Client: The target is a hexosyltransferase from Scleractinia, possibly one domain of it: MKEYQDKYPEADLIWLEIAGDFSRGIALSTAADKFDQTALLFLCDIDLMFNSEFIDRCRMNTALGKRVYFPIVFSQFDPELTYTNKTKPDSYFTINTDAGSWTSFGYGPACLYHHDLDAVGGFDTTIKGWGWEDVDLFDKYVKHEEIEVFRAADLGVIHVYHRKTCDPNLSVHQQTMCEGSKVAGLASQKSLVKAMLSLTSTGHK

The starting minibinder is: MSYDYRDIDEDIKESYTKKLSNGYELEIYTYEDDDYLKGKVKKGNKTPVRINPSLSISEEELVDFAESELK

The two are predicted to dock like this:
Amino acid sequence: MKEYQDKYPEADLIWLEIAGDFSRGIALSTAADKFDQTALLFLCDIDLMFNSEFIDRCRMNTALGKRVYFPIVFSQFDPELTYTNKTKPDSYFTINTDAGSWTSFGYGPACLYHHDLDAVGGFDTTIKGWGWEDVDLFDKYVKHEEIEVFRAADLGVIHVYHRKTCDPNLSVHQQTMCEGSKVAGLASQKSLVKAMLSLTSTGHK
Amino acid sequence: MSYDYRDIDEDIKESYTKKLSNGYELEIYTYEDDDYLKGKVKKGNKTPVRINPSLSISEEELVDFAESELK
């Protein structure tokens, strides 16, 4: 937190503790309510890295009452699978087909005015557990009469790989979505096949 | 590659439309100064989604991406 704030001093970084094990939507709604209606919000999870160029694009690609910005984010694969027998790169912003993929269904990261979050009724707080609240929000904007969604691949924001654990208490549908997301984040199909063949040739049972 | 939103249609060099599922259409276009295919997902008189991909993609790839954004 402090280190990031020192690198990007123009950004407001406010730590808010949200009580309970509720939904991501409730947590983000609670945080958003601390800011007025003209505040431009960047909604993201803590596993994102972004640079000042991305923040500038949040400002340029949104318009109060007219447009919300859902970047297409590069999601890194597992570096242990990606860089088997290779030197790992020095930068989080290493973007190529071996290092990760552009997430086509990731709607968690978003730049939008607080006014425009409220204009679509905010997050659906009846969605419990993990997942779907971001898809629901995106769909609300797609269906909105006046607000446009802008989707652009943005080299200034990436999703950093971390191992995921799916909550066994999720609904079957949410559990299926969580397991699919976990698998999709492991490696490219080519890299995964290559890793499996390597294990076979080294005498893996 | 331009990541910026542009609302000036007079810079559009070419555009054409393909049908998508569920009553949506995709207007595929380029700008005078940018040859990368871009998309406007349309339904009736609205443009719910605009798409600016990060790399040169085929028409088929852009259509597939636009379909994945719908439901």

Consultant: Every structure and binding outcome here is predicted rather than measured.

Client: What do the binder mutations Y24H and R50E do? Y24 grazes the target's V142, while R50 salt-bridges to its E148 and makes backbone hydrogen bonds with V149 and R151.

Consultant: Computed binding goes down sharply, and no reliable pose emerges. Glutamate may repel the target's E148, though Y24H could also contribute.

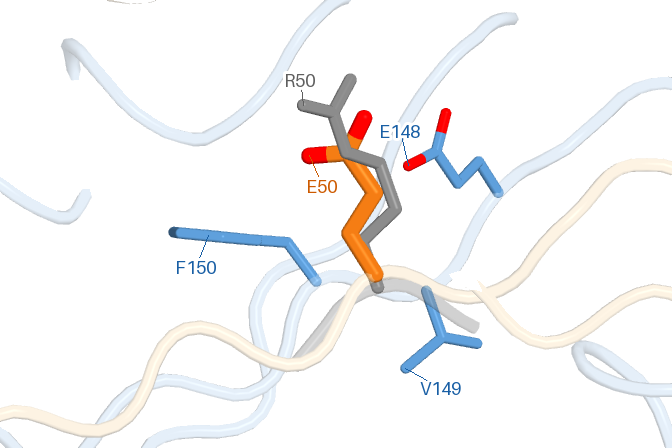
R50E overlaid on the earlier pose near the target's E148, V149 and F150, with the old side chain gray, the new one orange and target residues blue. The close-ups each come from a single predicted structure, whose polar contacts are dashed; some don't hold up in repeat predictions, and the text doesn't count them.

Client: And R50Y alone, at that same strand position?

Consultant: It is a much poorer predicted binder, again without a convincing pose. Both replacements remove the positive charge facing the target's E148, suggesting that the salt bridge matters.

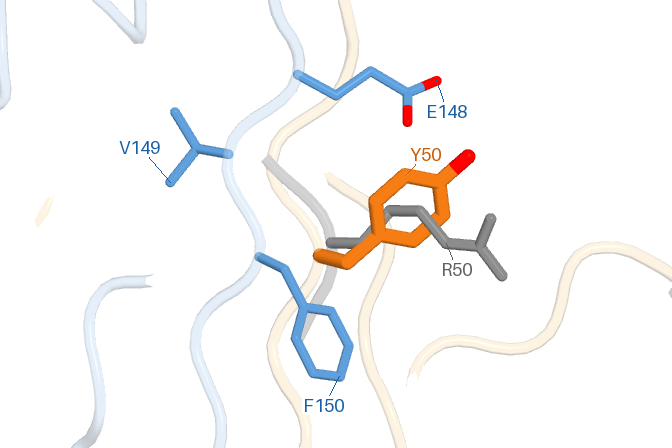
R50Y beside the target's E148, V149 and F150.

Client: What about K46L with P48E, along that strand? K46 touches the target's E145; P48 rests on its V142 and pairs backbones with V149.

Consultant: They are predicted to diminish binding greatly, leaving the placement uncertain. Losing a positive charge and adding a negative one probably suits this acidic target loop badly, but their effects cannot be separated.

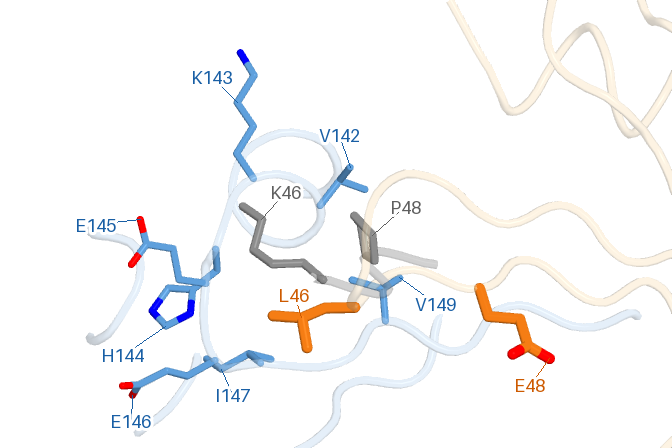
K46L and P48E near the target's V142 through I147 and V149.

Client: Suppose P48Y comes with Y3W? Y3, in a binder loop, contacts the target's R57, A153 and L155 and hydrogen-bonds to N61 through its backbone.

Consultant: Computed binding goes down. W3 loses the target's A153, and Y48 keeps the backbone pairing but loses V142. Either larger ring may fit less well, so the starting design remains the current lead.

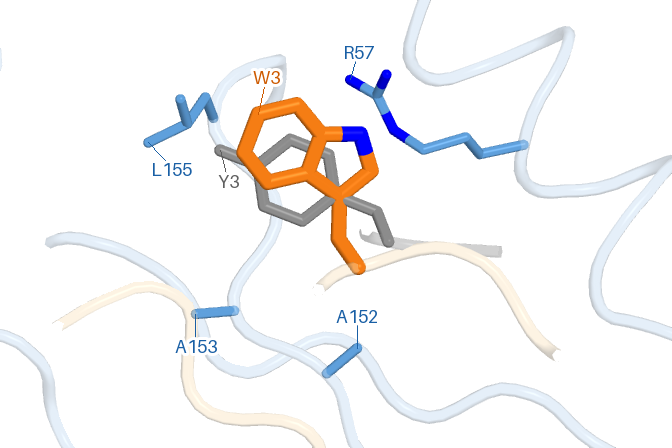
Y3W among the target's R57, A152, A153 and L155.

Client: How does S68M fare? This helix serine only brushes the target's Y107.

Consultant: It is predicted to be neutral. Methionine reaches the target's F105, while the binder's Y5 loses packing against E148, so the changes may offset each other.

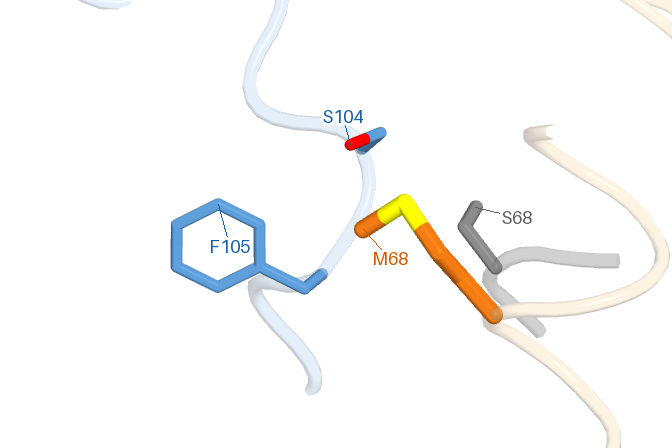
S68M beside the target's S104 and F105.

Client: Next door is E69D. E69 hydrogen-bonds to the target's Y107, lies against Y107 and F138, and salt-bridges to R151.

Consultant: Computed binding holds steady. Aspartate loses the Y107 packing but keeps the hydrogen bond, salt bridge and F138 contact, which apparently suffice.

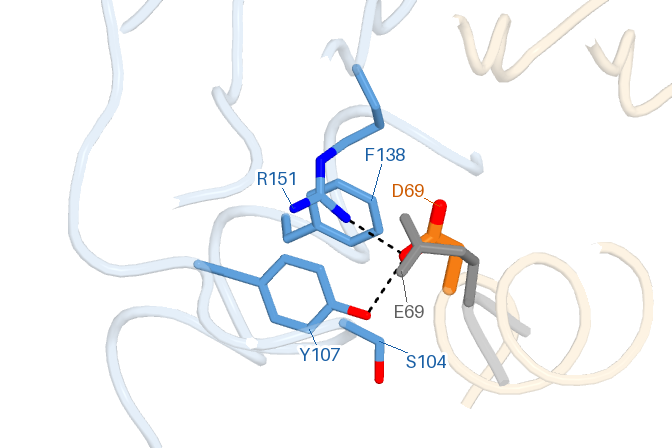
E69D with the target's S104, Y107, F138 and R151.

Client: What of I51V, where the binder's strand barely reaches the target's R151?

Consultant: Predicted binding is about the same. Valine settles against R151, while the binder's Y3 and K46 each lose a contact. Both side chains are branched and suit strands, which may explain the tolerance.

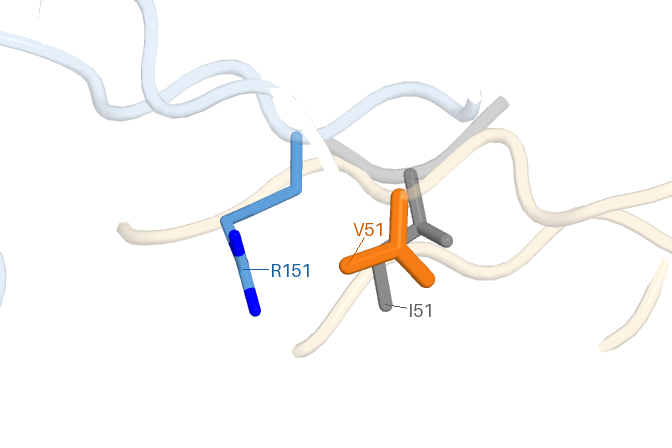
I51V beside the target's R151.

Client: And K71R? The binder's terminal lysine has no lasting target contact.

Consultant: This mutant is a far better predicted binder and becomes the current lead. Arginine lies against the target's V135 and D139 and salt-bridges to D139. Its longer reach and broad charged tip probably secure a patch that lysine misses.

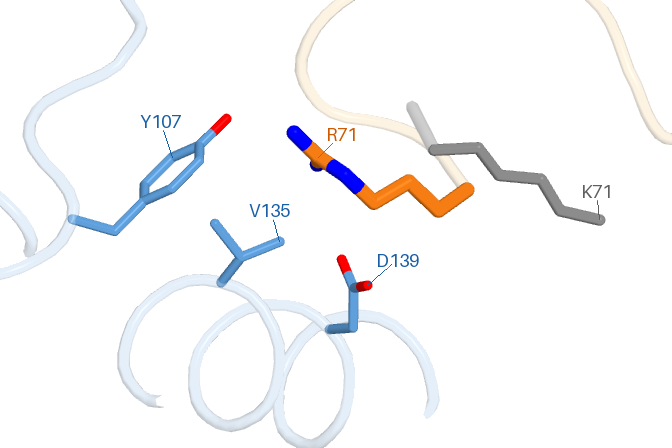
K71R near the target's Y107, V135 and D139.

Client: On that background, what about Y24P with K46L? Both are strand residues, Y24 skimming the target's V142 and K46 touching its E145.

Consultant: The pair is predicted to be strongly deleterious. P24 makes no stable contact, L46 moves to the target's K143, and the binder's P48 loses both V142 and its backbone pairing with V149. Proline may distort the binder's sheet, or losing lysine may let the strand slip.

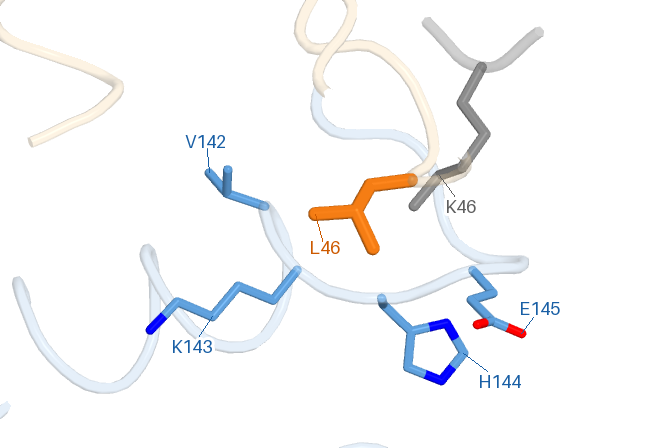
K46L near the target's V142 through E145, with the earlier binder overlaid on the new pose.

Client: What happens with D4E? This loop aspartate lightly touches the target's R57, M60, N61 and F150.

Consultant: Computed binding goes down steeply. Glutamate contacts the target's M60, while farther away the binder's K46, P48 and E69 lose packing on E145, V142 and F138, respectively. The local contacts do not explain so large an effect.

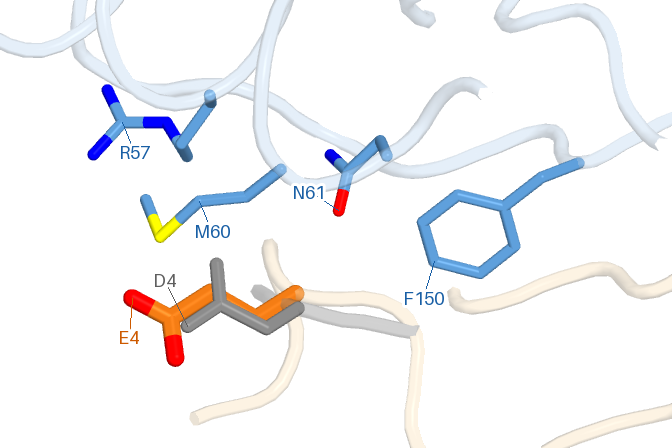
D4E among the target's R57, M60, N61 and F150.

Client: How about P48R with L55F? P48 meets the target's V142 and V149, and L55, in a loop, leans on its W102.

Consultant: Together they are predicted to boost binding, and this mutant, which retains K71R, becomes the current lead. R48 keeps proline's contacts, adds hydrogen bonds to the target's backbone at K143 and H144, and salt-bridges to E145. F55 now rests on the target's A153. Arginine looks well matched to that acidic loop, but either mutation could supply the gain.

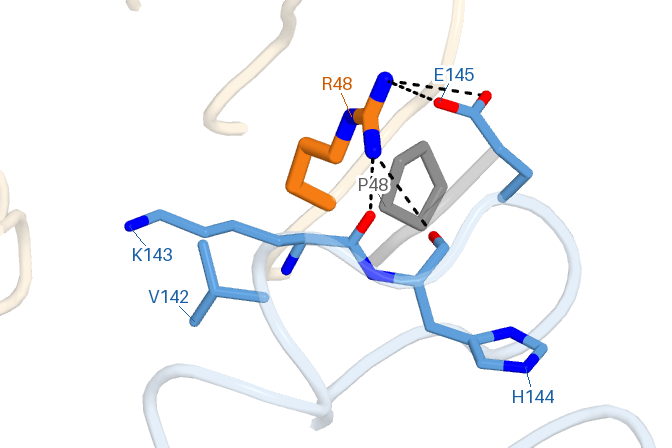
P48R beside the target's V142 through E145.

Client: What does F65Q do? This helix phenylalanine sits against the target's I72 and S104.

Consultant: It gives a poorer predicted binder. Glutamine keeps S104 but loses I72, and the binder's E69 loses its hydrogen bond to the target's Y107. The hydrophobic ring probably helps seat the helix.

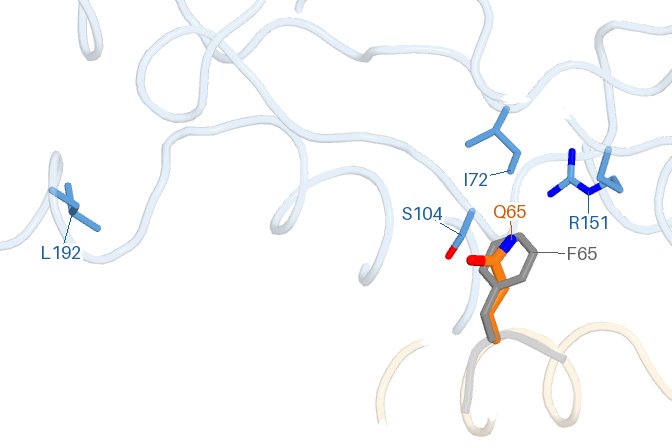
F65Q near the target's I72, S104, R151 and L192.

Client: And P53F, at a loop proline that hardly touches the target's A153?

Consultant: It is predicted to be neutral. The ring reaches the target's I72, but the binder's F65 already contacts that residue, so more packing may add little.

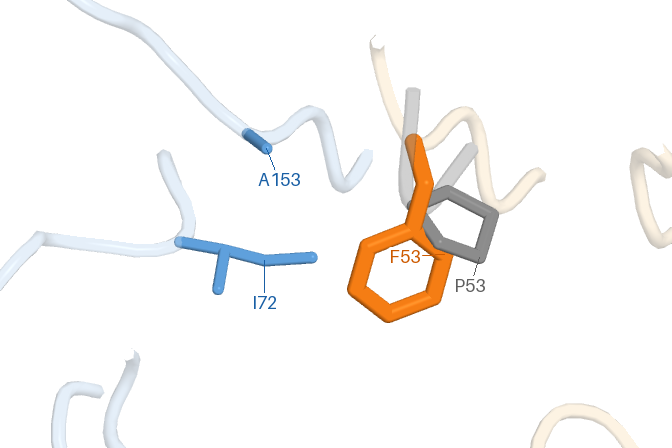
P53F with the target's I72 and A153.

Client: What about V49W? This strand valine nestles against the target's V142, V149 and R151.

Consultant: Binding is predicted to diminish drastically, and no dependable pose is found. Tryptophan is probably too bulky to let the paired strands sit together.

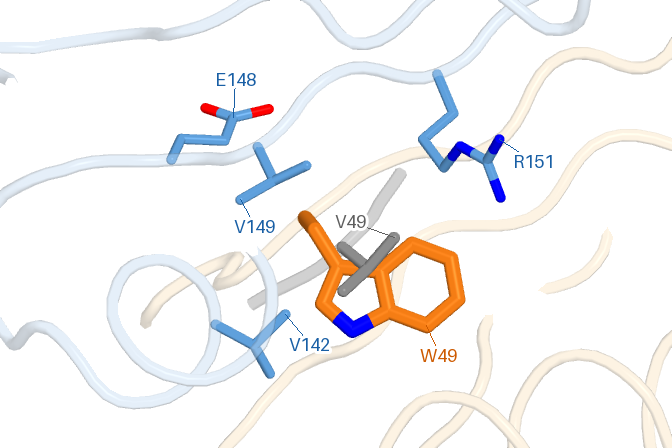
V49W among the target's V142, E148, V149 and R151.

Client: Suppose D4E joins E69Q? D4 grazes the target around M60, while E69 engages its Y107 and F138 and salt-bridges to R151.

Consultant: Computed binding is essentially unchanged. E4 again touches the target's M60. Q69 replaces the salt bridge with a hydrogen bond to R151, keeps Y107 and F138, and bonds to the backbone of S104. Hydrogen bonding may therefore suffice here. The earlier D4E penalty is not evident, perhaps because of E69Q or the changed lead.

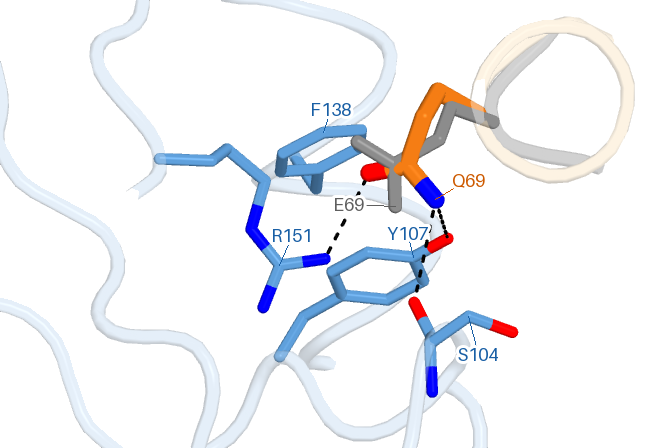
E69Q with the target's S104, Y107, F138 and R151.

Client: And R48L? R48 touches the target's V142, pairs with V149 and makes polar contacts from K143 to E145.

Consultant: That is predicted to be deleterious. Leucine keeps V142 and the backbone pairing but loses the side-chain hydrogen bonds and salt bridge, and the binder's K46 lets go of the target's E146 and I147. Since F55 is unchanged, this suggests that arginine's polar tip contributes in its own right.

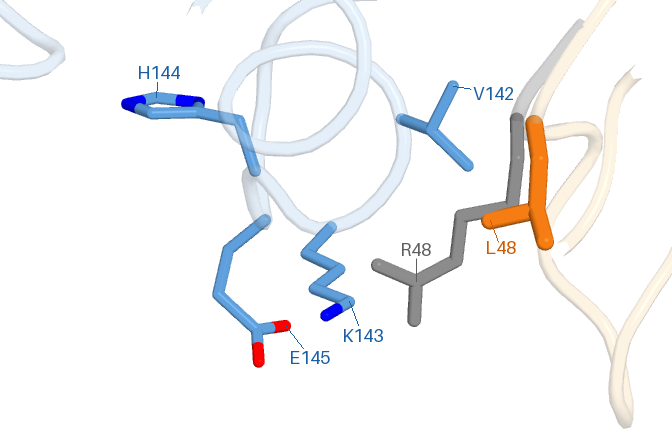
R48L beside the target's V142 through E145.

Client: Which design is best overall?

Consultant: The one carrying P48R, L55F and K71R. It is a far better predicted binder than the start, with a confidently modelled interface: MSYDYRDIDEDIKESYTKKLSNGYELEIYTYEDDDYLKGKVKKGNKTRVRINPSFSISEEELVDFAESELR

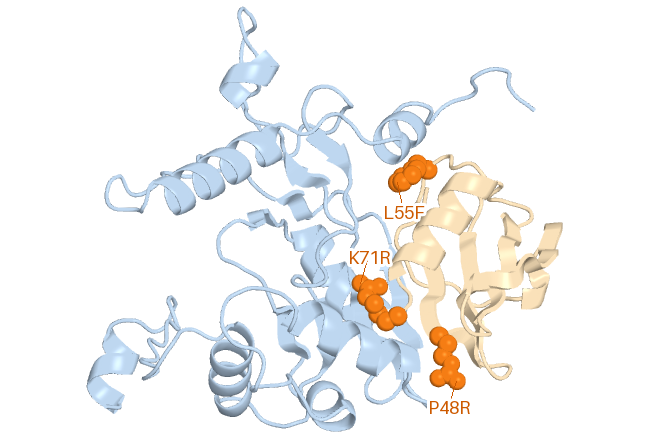
The final complex, with the target pale blue, the binder pale orange and the side chains that differ from the start as orange spheres.

Client: So what does this target want from a binder?

Consultant: The predictions favor a strand whose positions 48, 50 and 52 pair backbones with the target's V149, R151 and A153. Along it, they favor arginines at 48 and 50, facing the target's E145 and E148, with a compact hydrophobic residue at 49. Lysine at 46 also borders the acidic loop, though it is never changed alone.

Beyond the strand, arginine at 71 gives the largest predicted gain, reaching the target's V135 and D139, although its salt bridge is not seen in the final model. Position 65 favors a hydrophobic ring against the target's I72, and 69 a hydrogen-bonding side chain for its Y107 and R151, apparently with or without charge. The binder's Y3 and Y5 hold the patch around the target's N61, while the separate value of F55 is unknown.

The predictions disfavor removing the strand's positive charges, crowding position 49 or putting glutamine at 65. Extra hydrophobic contacts at 53 or 68 bring no computed gain.